Mutating a minibinder against a Unionidae death domain-containing protein

The target is a death domain-containing protein from Unionidae, or possibly one domain of it.

Target sequence: MPLQRGEMLPEHKRKILKNFISLKQDVDPKDIVDYFVEQELFDFEDVEKINNYNPNTQANRWQGFSKLLFSCGPKAYEVFLYALEQTKYNDLADAIRNTKVELSSMAEHQPDKLYWTKEVPKEVLTRRITERELSKLSSCLGSEWEMICLDLGVSQVEIDRCKMSNPYSVAMQIYSALNSWRNQQYKDATVDALLKIIAESPSTTVDWTQIEKNVRNF

Starting binder sequence: MPRRKRYSEAAYEVADALFQRRRALRAAGEGRDSPEYAKLVRILAKAGFPPPDPDDDRKWYRPRQ

Modelled complex:
């Protein structure tokens, strides 16, 4: 019987992603996956998928688990926190609950990550990003690029299509998803619009050094 | 397709955890008709595990290694 599928709410996903390094380091999904089976979010085949990585390490189990966690519906967030609280991971559950996700303000946002854009000509930042420029930045997004694309407004269905269309190249998957955003936003798909969404992402795998290098040469 | 699936050890560990939780519900006084107990029976049955022994919740339960 098919299980319920669906996206986790973006704010819940962001809270988990802001704690992703700690979760990846400490959490073995074997300790908590039974809670997801009990709540009928996972079935036993999903348990097999989580344990089908080679090598079957805690880090690889986490990778498989997290993909399912984000795609088994809006109830998964509270089940995840409950599972952490019922096991030896109370502190991580508290950290996730206490993580603040704020709505972006248009006028006054200055993250540390974008300090250098003051030195970039304004016409570079405010023009529509070209396909070549987009390709250069697509290689810098890191492993959490799907969340960044969701924040840009690319649907999960479109992200999955990009992945299926480019099965041998993650770089092309990322570029295709970003190009979908560029086409949707047309004149509003500017360099600074893209940088703002990347900077607001909780991802720690973004290569900001390479982003700055690329943008300075646009 | 087999009527009894052979699972990996990881899947059997999950089944064991669910059996333990089902036993804990009975130890805490929950009847076999309680929603929580019935749900665990249903989940395990869908996965191909036998129903609880009418006389003893322990008889078909696999012990942990």

All structures and changes in binding described here are computed predictions, and none has been measured.

Candidate 1. What does A11V/E13Q/A15P/R21I do in helix 1 of the starting binder? Binder A11 grazes target F44, V47 and E48, while binder E13 has no lasting partner. Binder A15 rests on target F44, and binder R21 forms a salt bridge with target E38.

Result: Computed binding goes down sharply, with no reliable bound arrangement, so the starting design remains the current lead. Proline may disrupt the helix and isoleucine cannot keep the salt bridge, but the four effects cannot be separated.

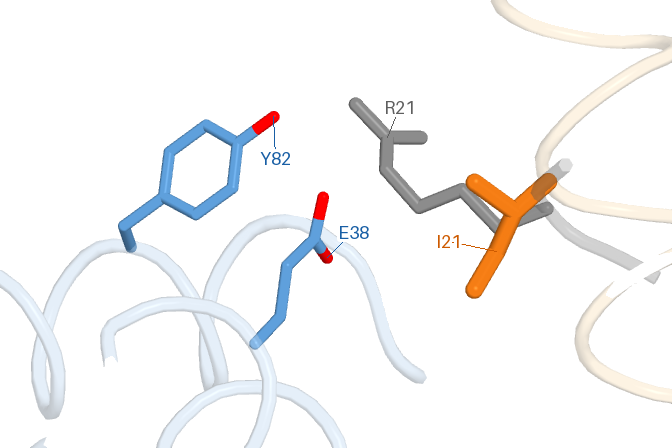
Binder R21I near target E38 and Y82, overlaid on the earlier design's pose, with the old side chain gray, the new one orange and target residues blue. The close-ups each come from a single predicted structure, whose polar contacts are dashed; the text goes by what most predictions agree on, which may be fewer bonds.

Candidate 2. How does A17R/K39R fare? Binder A17, in helix 1, lies against target D34. Binder K39, in helix 2, only brushes target E38, Q39 and E40.

Result: This candidate is predicted to bind more tightly and becomes the current lead. Binder R17 stays against target D34, forms a salt bridge with it and hydrogen-bonds to the backbone of target K30. Binder R39 hydrogen-bonds to the backbone of target E38 and leans on target E40. Long, positive side chains plausibly suit this acidic surface, though the gain belongs to the pair.

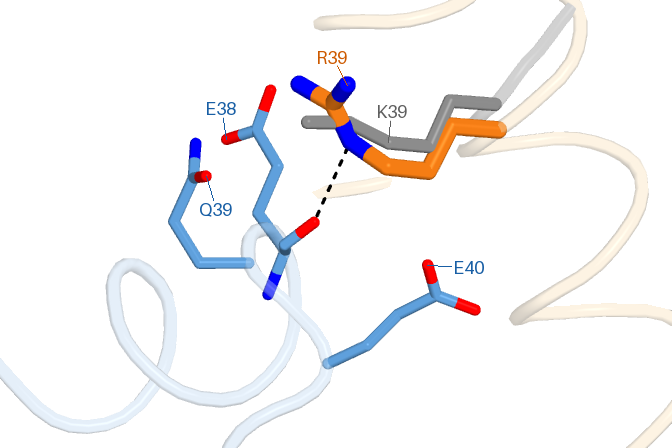
Binder K39R beside target E38, Q39 and E40.

Candidate 3. What follows from Y7R/L40S/I43L/L44Y? Binder Y7, in the loop before helix 1, sits against target F44 and E48. In helix 2, binder L40 meets target E38, binder I43 meets target V37, E38 and E40, and binder L44 just reaches target F44.

Result: Predicted binding is greatly reduced, and the mutations are dropped. The binder cannot be placed with confidence. Changing so many largely nonpolar side chains may disturb both the interface and the binder's fold.

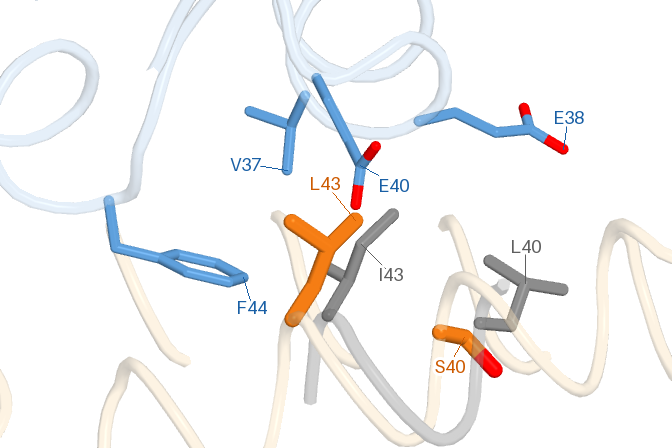
Binder I43L/L40S with target V37, E38, E40 and F44.

Candidate 4. What is the effect of A10G? Binder A10, early in helix 1, rests against target N51.

Result: Predicted binding is essentially unchanged, and the current lead stays. Binder G10 only skims target N51. Binder V14 and L18 lose contact with target D34 and V37, respectively, and binder R17 loses its hydrogen bond to target K30. The alanine methyl group seems to contribute little, and the contacts do not explain why the other losses are tolerated.

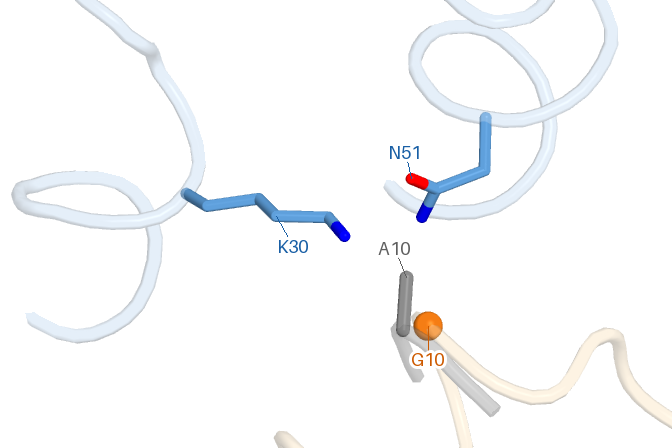
Binder A10G near target K30 and N51.

Candidate 5. What happens with Y7K/R39N? Binder Y7 lies on target F44 and E48. Binder R39 bonds to the backbone of target E38 and touches target E40.

Result: This is a much poorer predicted binder and is set aside. Binder K7 has only a faint contact with target E48. Binder N39 keeps the backbone bond but leaves target E40, which gains a salt bridge to binder K46. The contact of binder V14 with target D34 goes, as does the bond from binder R17 to target K30. Since those two losses are tolerated in candidate 4, removing the aromatic ring from target F44 is a likelier cause, though R39N may share in it.

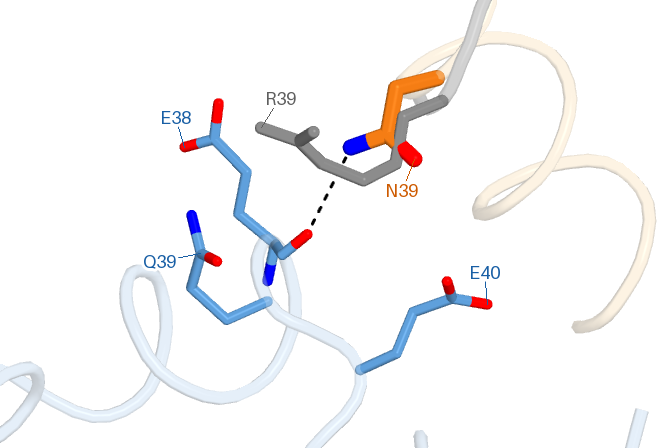
Binder R39N beside target E38, Q39 and E40.

Candidate 6. How does Y7V/S8H/A15D/R17Q compare with the current lead? Binder Y7 contacts target F44 and E48, and its loop neighbor S8 hydrogen-bonds to that glutamate through backbone and side chain. Binder A15 touches target F44, and binder R17 engages target K30 and D34.

Result: Computed binding falls steeply, no dependable complex emerges, and the current lead stands. Possible causes include a negative charge placed beside the ring of target F44 and a positive charge removed from beside target D34.

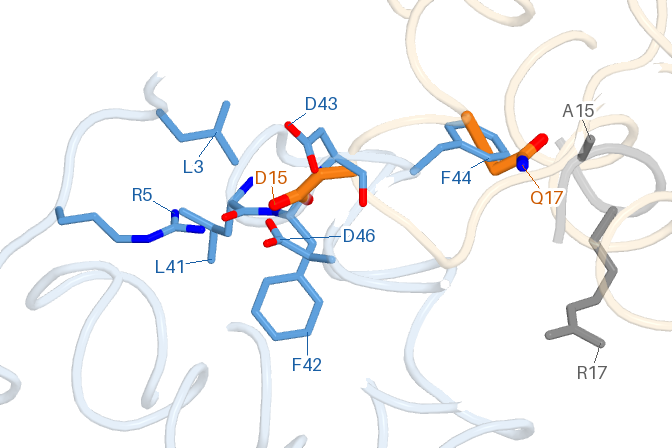
Binder R17Q/A15D, overlaid on the earlier design's pose, with target L3, R5, L41, F42, D43, F44 and D46.

Candidate 7. What does R21Y do alone? In the current lead, binder R21 of helix 1 makes only a glancing contact with target E38.

Result: The mutation is predicted to be very harmful and is not kept. No trustworthy placement is found, and so light a contact does not explain so large a drop. Positive charge near the acidic target helix may matter, or the ring may fit badly. Either idea is compatible with candidate 1, which also removes this arginine.

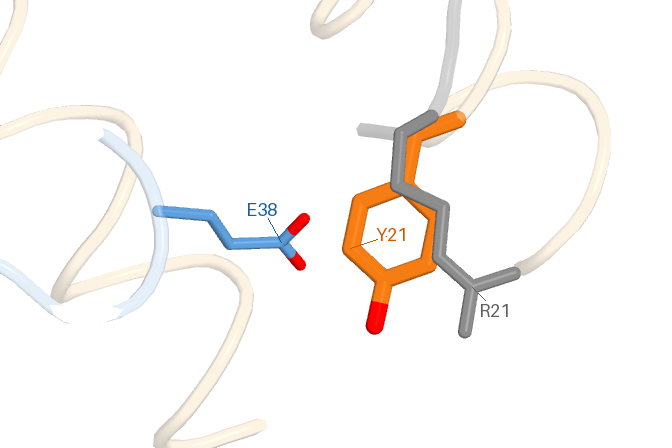
Binder R21Y near target E38, overlaid on the earlier design's pose.

Candidate 8. How does the design respond to A11T? Binder A11, in helix 1, is barely within reach of target F44, V47 and E48.

Result: Computed binding goes up, and A11T joins the current lead. Binder T11 nestles against target V47 and hydrogen-bonds to target E48 and N51. Binder V14 trades target F44 for V33 and V47, and binder L18 gains target D34. Threonine probably suits this mixed patch because it offers a methyl group to the valine and a hydroxyl to the polar residues.

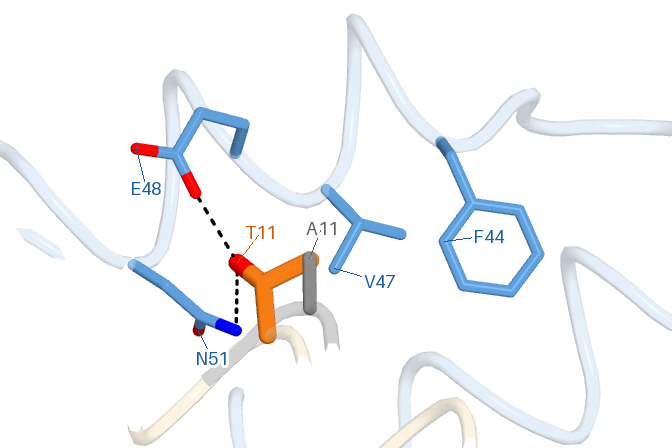
Binder A11T among target F44, V47, E48 and N51.

Candidate 9. What comes of the charge reversal E36R? Binder E36, in helix 2, has no consistent contact with the target.

Result: The change is predicted to be harmless but brings no clear gain, so it is not carried forward. Binder R36 does form a salt bridge with target E38. That glutamate already has binder partners, so another may add little.

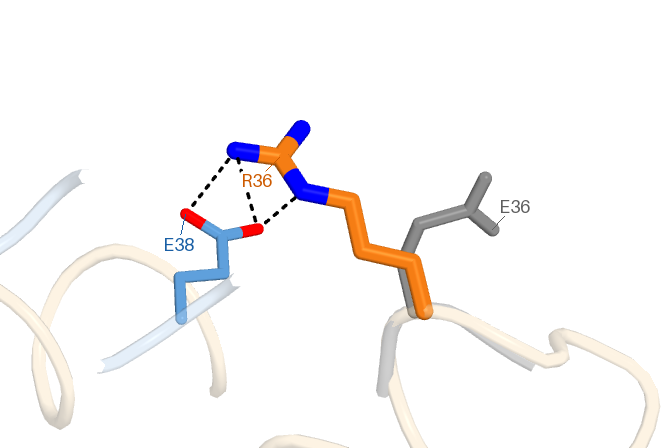
Binder E36R beside target E38.

Candidate 10. What about Y7R/A10Y/V14S/L44G? Binder Y7 contacts target F44 and E48, and binder A10 contacts target N51. Binder V14, in helix 1, fits against target V33, D34 and V47, while binder L44 now rests on target F44.

Result: This candidate is predicted to bind far more weakly and is discarded. Its position on the target is uncertain. Serine likely gives up valine's nonpolar contacts and glycine may loosen helix 2, but no single mutation can be blamed.

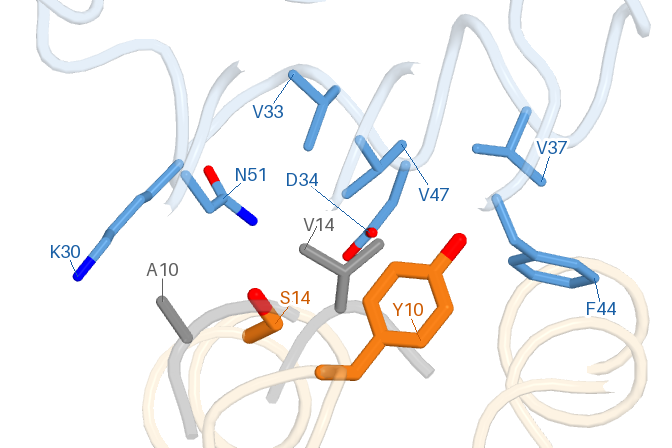
Binder V14S/A10Y with target K30, V33, D34, V37, F44, V47 and N51.

Candidate 11. What does R17Q do by itself? Binder R17 lies along target D34, forms a salt bridge with it and bonds to the backbone of target K30.

Result: Predicted binding is reduced, so arginine stays. Binder Q17 hardly reaches target D34, and binder V14 and L18 lose target V33 and D34, respectively. Binder S8 gains a hydrogen bond to target N52, and binder V14 regains target F44. These gains apparently cannot replace arginine's charge and reach.

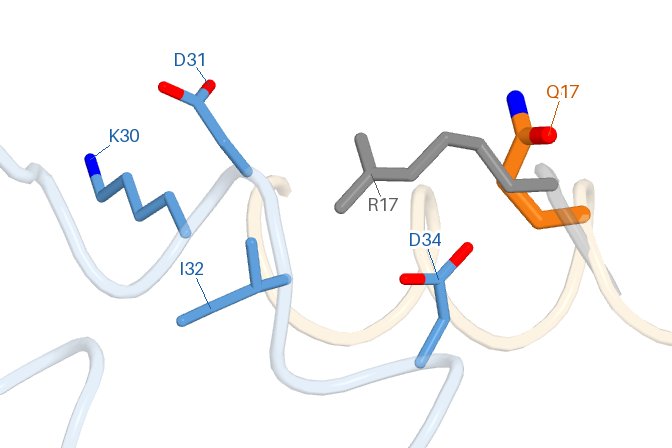
Binder R17Q near target K30, D31, I32 and D34.

Candidate 12. Where does A10T/R17I/I43V/L44I take the design? Binder A10 touches target N51, and binder R17 holds target K30 and D34. Binder I43 lies across target V37, E38 and E40, and binder L44 meets target F44.

Result: Computed binding goes far down, without a credible bound structure, and the current lead is retained. The salt bridge from binder position 17 is no longer possible. All four new residues also branch close to the backbone, which may destabilize the helices.

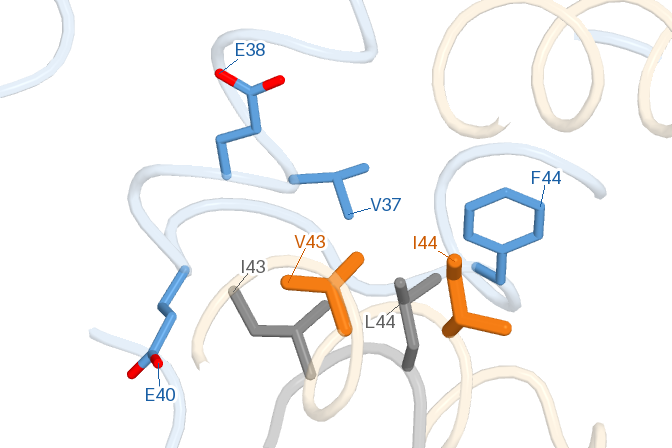
Binder I43V/L44I with target V37, E38, E40 and F44.

Candidate 13. What difference does A10S make? The methyl group of binder A10 sits against target N51.

Result: Predicted binding stays about level, and alanine is kept. Binder S10 touches target K30 and N51 and makes a backbone hydrogen bond to the latter. Binder S8 gains a bond to target N52, while binder T11 loses its bond to target N51. These changes may cancel out. Together with A10G, this suggests that the position accepts several small residues.

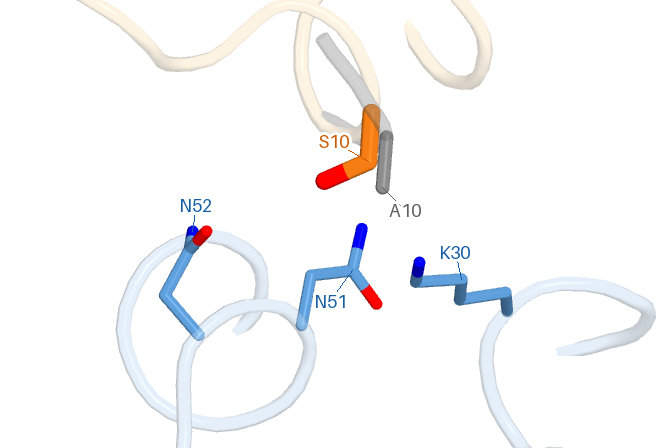
Binder A10S near target K30, N51 and N52.

Candidate 14. How does R17H fare? Binder R17 pairs with the charge of target D34 and hydrogen-bonds to the backbone of target K30.

Result: The histidine variant is a poorer predicted binder and is left behind. Binder H17 touches and hydrogen-bonds to target D34, but the salt bridge and the bond to target K30 are gone. Binder T11 and V14 gain target F44, binder V14 loses target V33 and V47, and binder L18 loses target D34. Like glutamine, the shorter and mostly neutral histidine seems unable to do both of arginine's jobs.

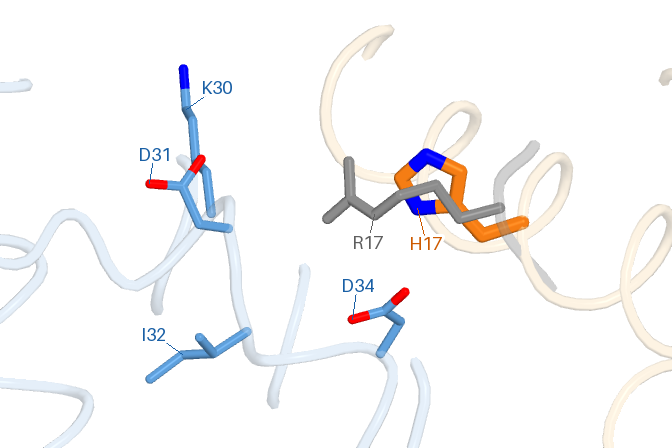
Binder R17H near target K30, D31, I32 and D34.

Candidate 15. What is the effect of Y7G/R17A? Binder Y7 lies against target F44 and E48, and binder R17 links to target K30 and D34.

Result: The pair is predicted to be strongly harmful and is not adopted. No convincing complex is obtained. Removing both large side chains probably takes away anchors at two separate parts of the interface.

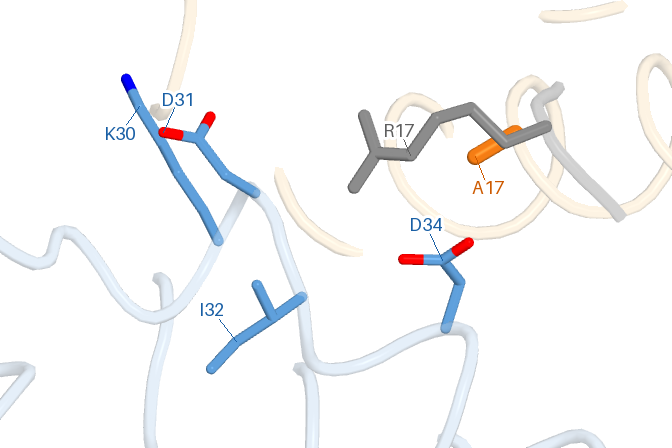
Binder R17A, overlaid on the earlier design's pose, with target K30, D31, I32 and D34.

Candidate 16. What happens with A15G/E30A/V41A/P50V? Binder A15, in helix 1, rests on target F44. Binder E30 and P50, in loops, and binder V41, in helix 2, have no regular target partners.

Result: Predicted binding is improved, and all four mutations enter the current lead. Binder G15 only grazes target F44, and the other three still make no lasting contact. Binder T11 now presses on target E48, binder V14 exchanges target V33 for F44, and binder L44 loses target F44. Glycine might let helix 1 settle differently around that ring, but the contacts do not clearly explain the gain, and no mutation is tested alone.

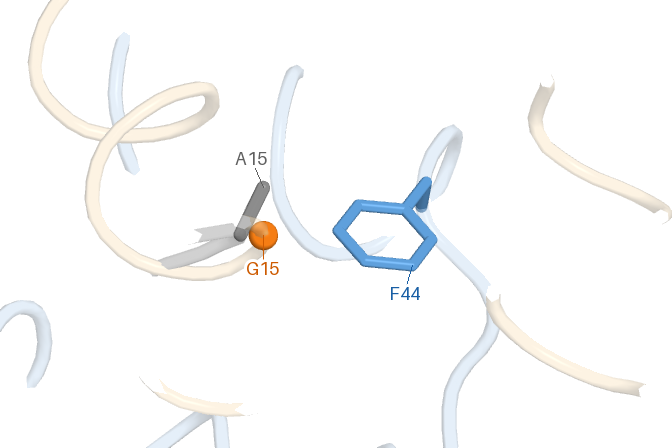
Binder A15G beside target F44.

The best design overall is candidate 16, which carries A11T/A15G/A17R/E30A/K39R/V41A/P50V. It is predicted to bind far more tightly than the starting binder, and its interface is modelled with confidence.

Final binder sequence: MPRRKRYSEATYEVGDRLFQRRRALRAAGAGRDSPEYARLARILAKAGFVPPDPDDDRKWYRPRQ

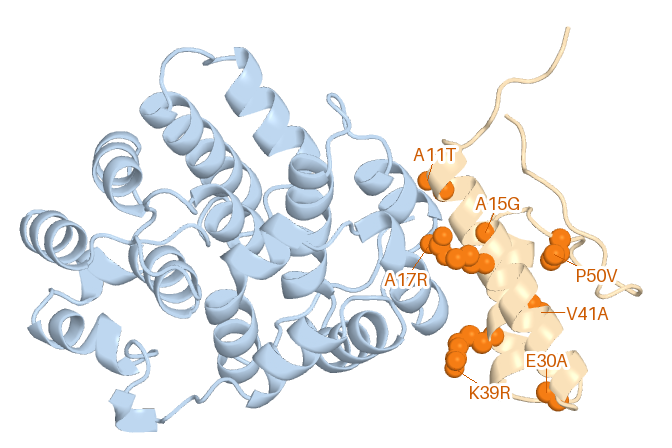
The whole final complex, with the target pale blue, the binder pale orange and side chains that differ from the start shown as orange spheres.

The predictions favor a binder that meets this target's acidic residues with long, positive side chains. The clearest case is binder R17, which spans target D34 and the K30 backbone and outperforms both glutamine and histidine. In the final model, binder R21 forms salt bridges with target D34 and E38, and binder R39 bonds to the backbone of target E38. Binder R6 and R42, neither of them varied, pair with target E45 and E40, respectively. An extra salt bridge from binder position 36 brings no predicted gain.

The predictions also favor nonpolar cover for target V37, F44 and V47, supplied by binder Y7, V14, L18, I43, A47 and F49. Beside that patch, small hydroxyl-bearing residues fit well: binder S8 bonds to target E48, and binder T11 to target E48 and N51. Binder position 10 accepts alanine, glycine or serine, and position 15 stays small in every lead.

The best-supported changes to avoid are R17Q, R17H and R21Y. The predictions also disfavor candidates that replace binder Y7, put serine at binder position 14 or 40, or put proline or aspartate at position 15, although those mutations appear only in combination with others.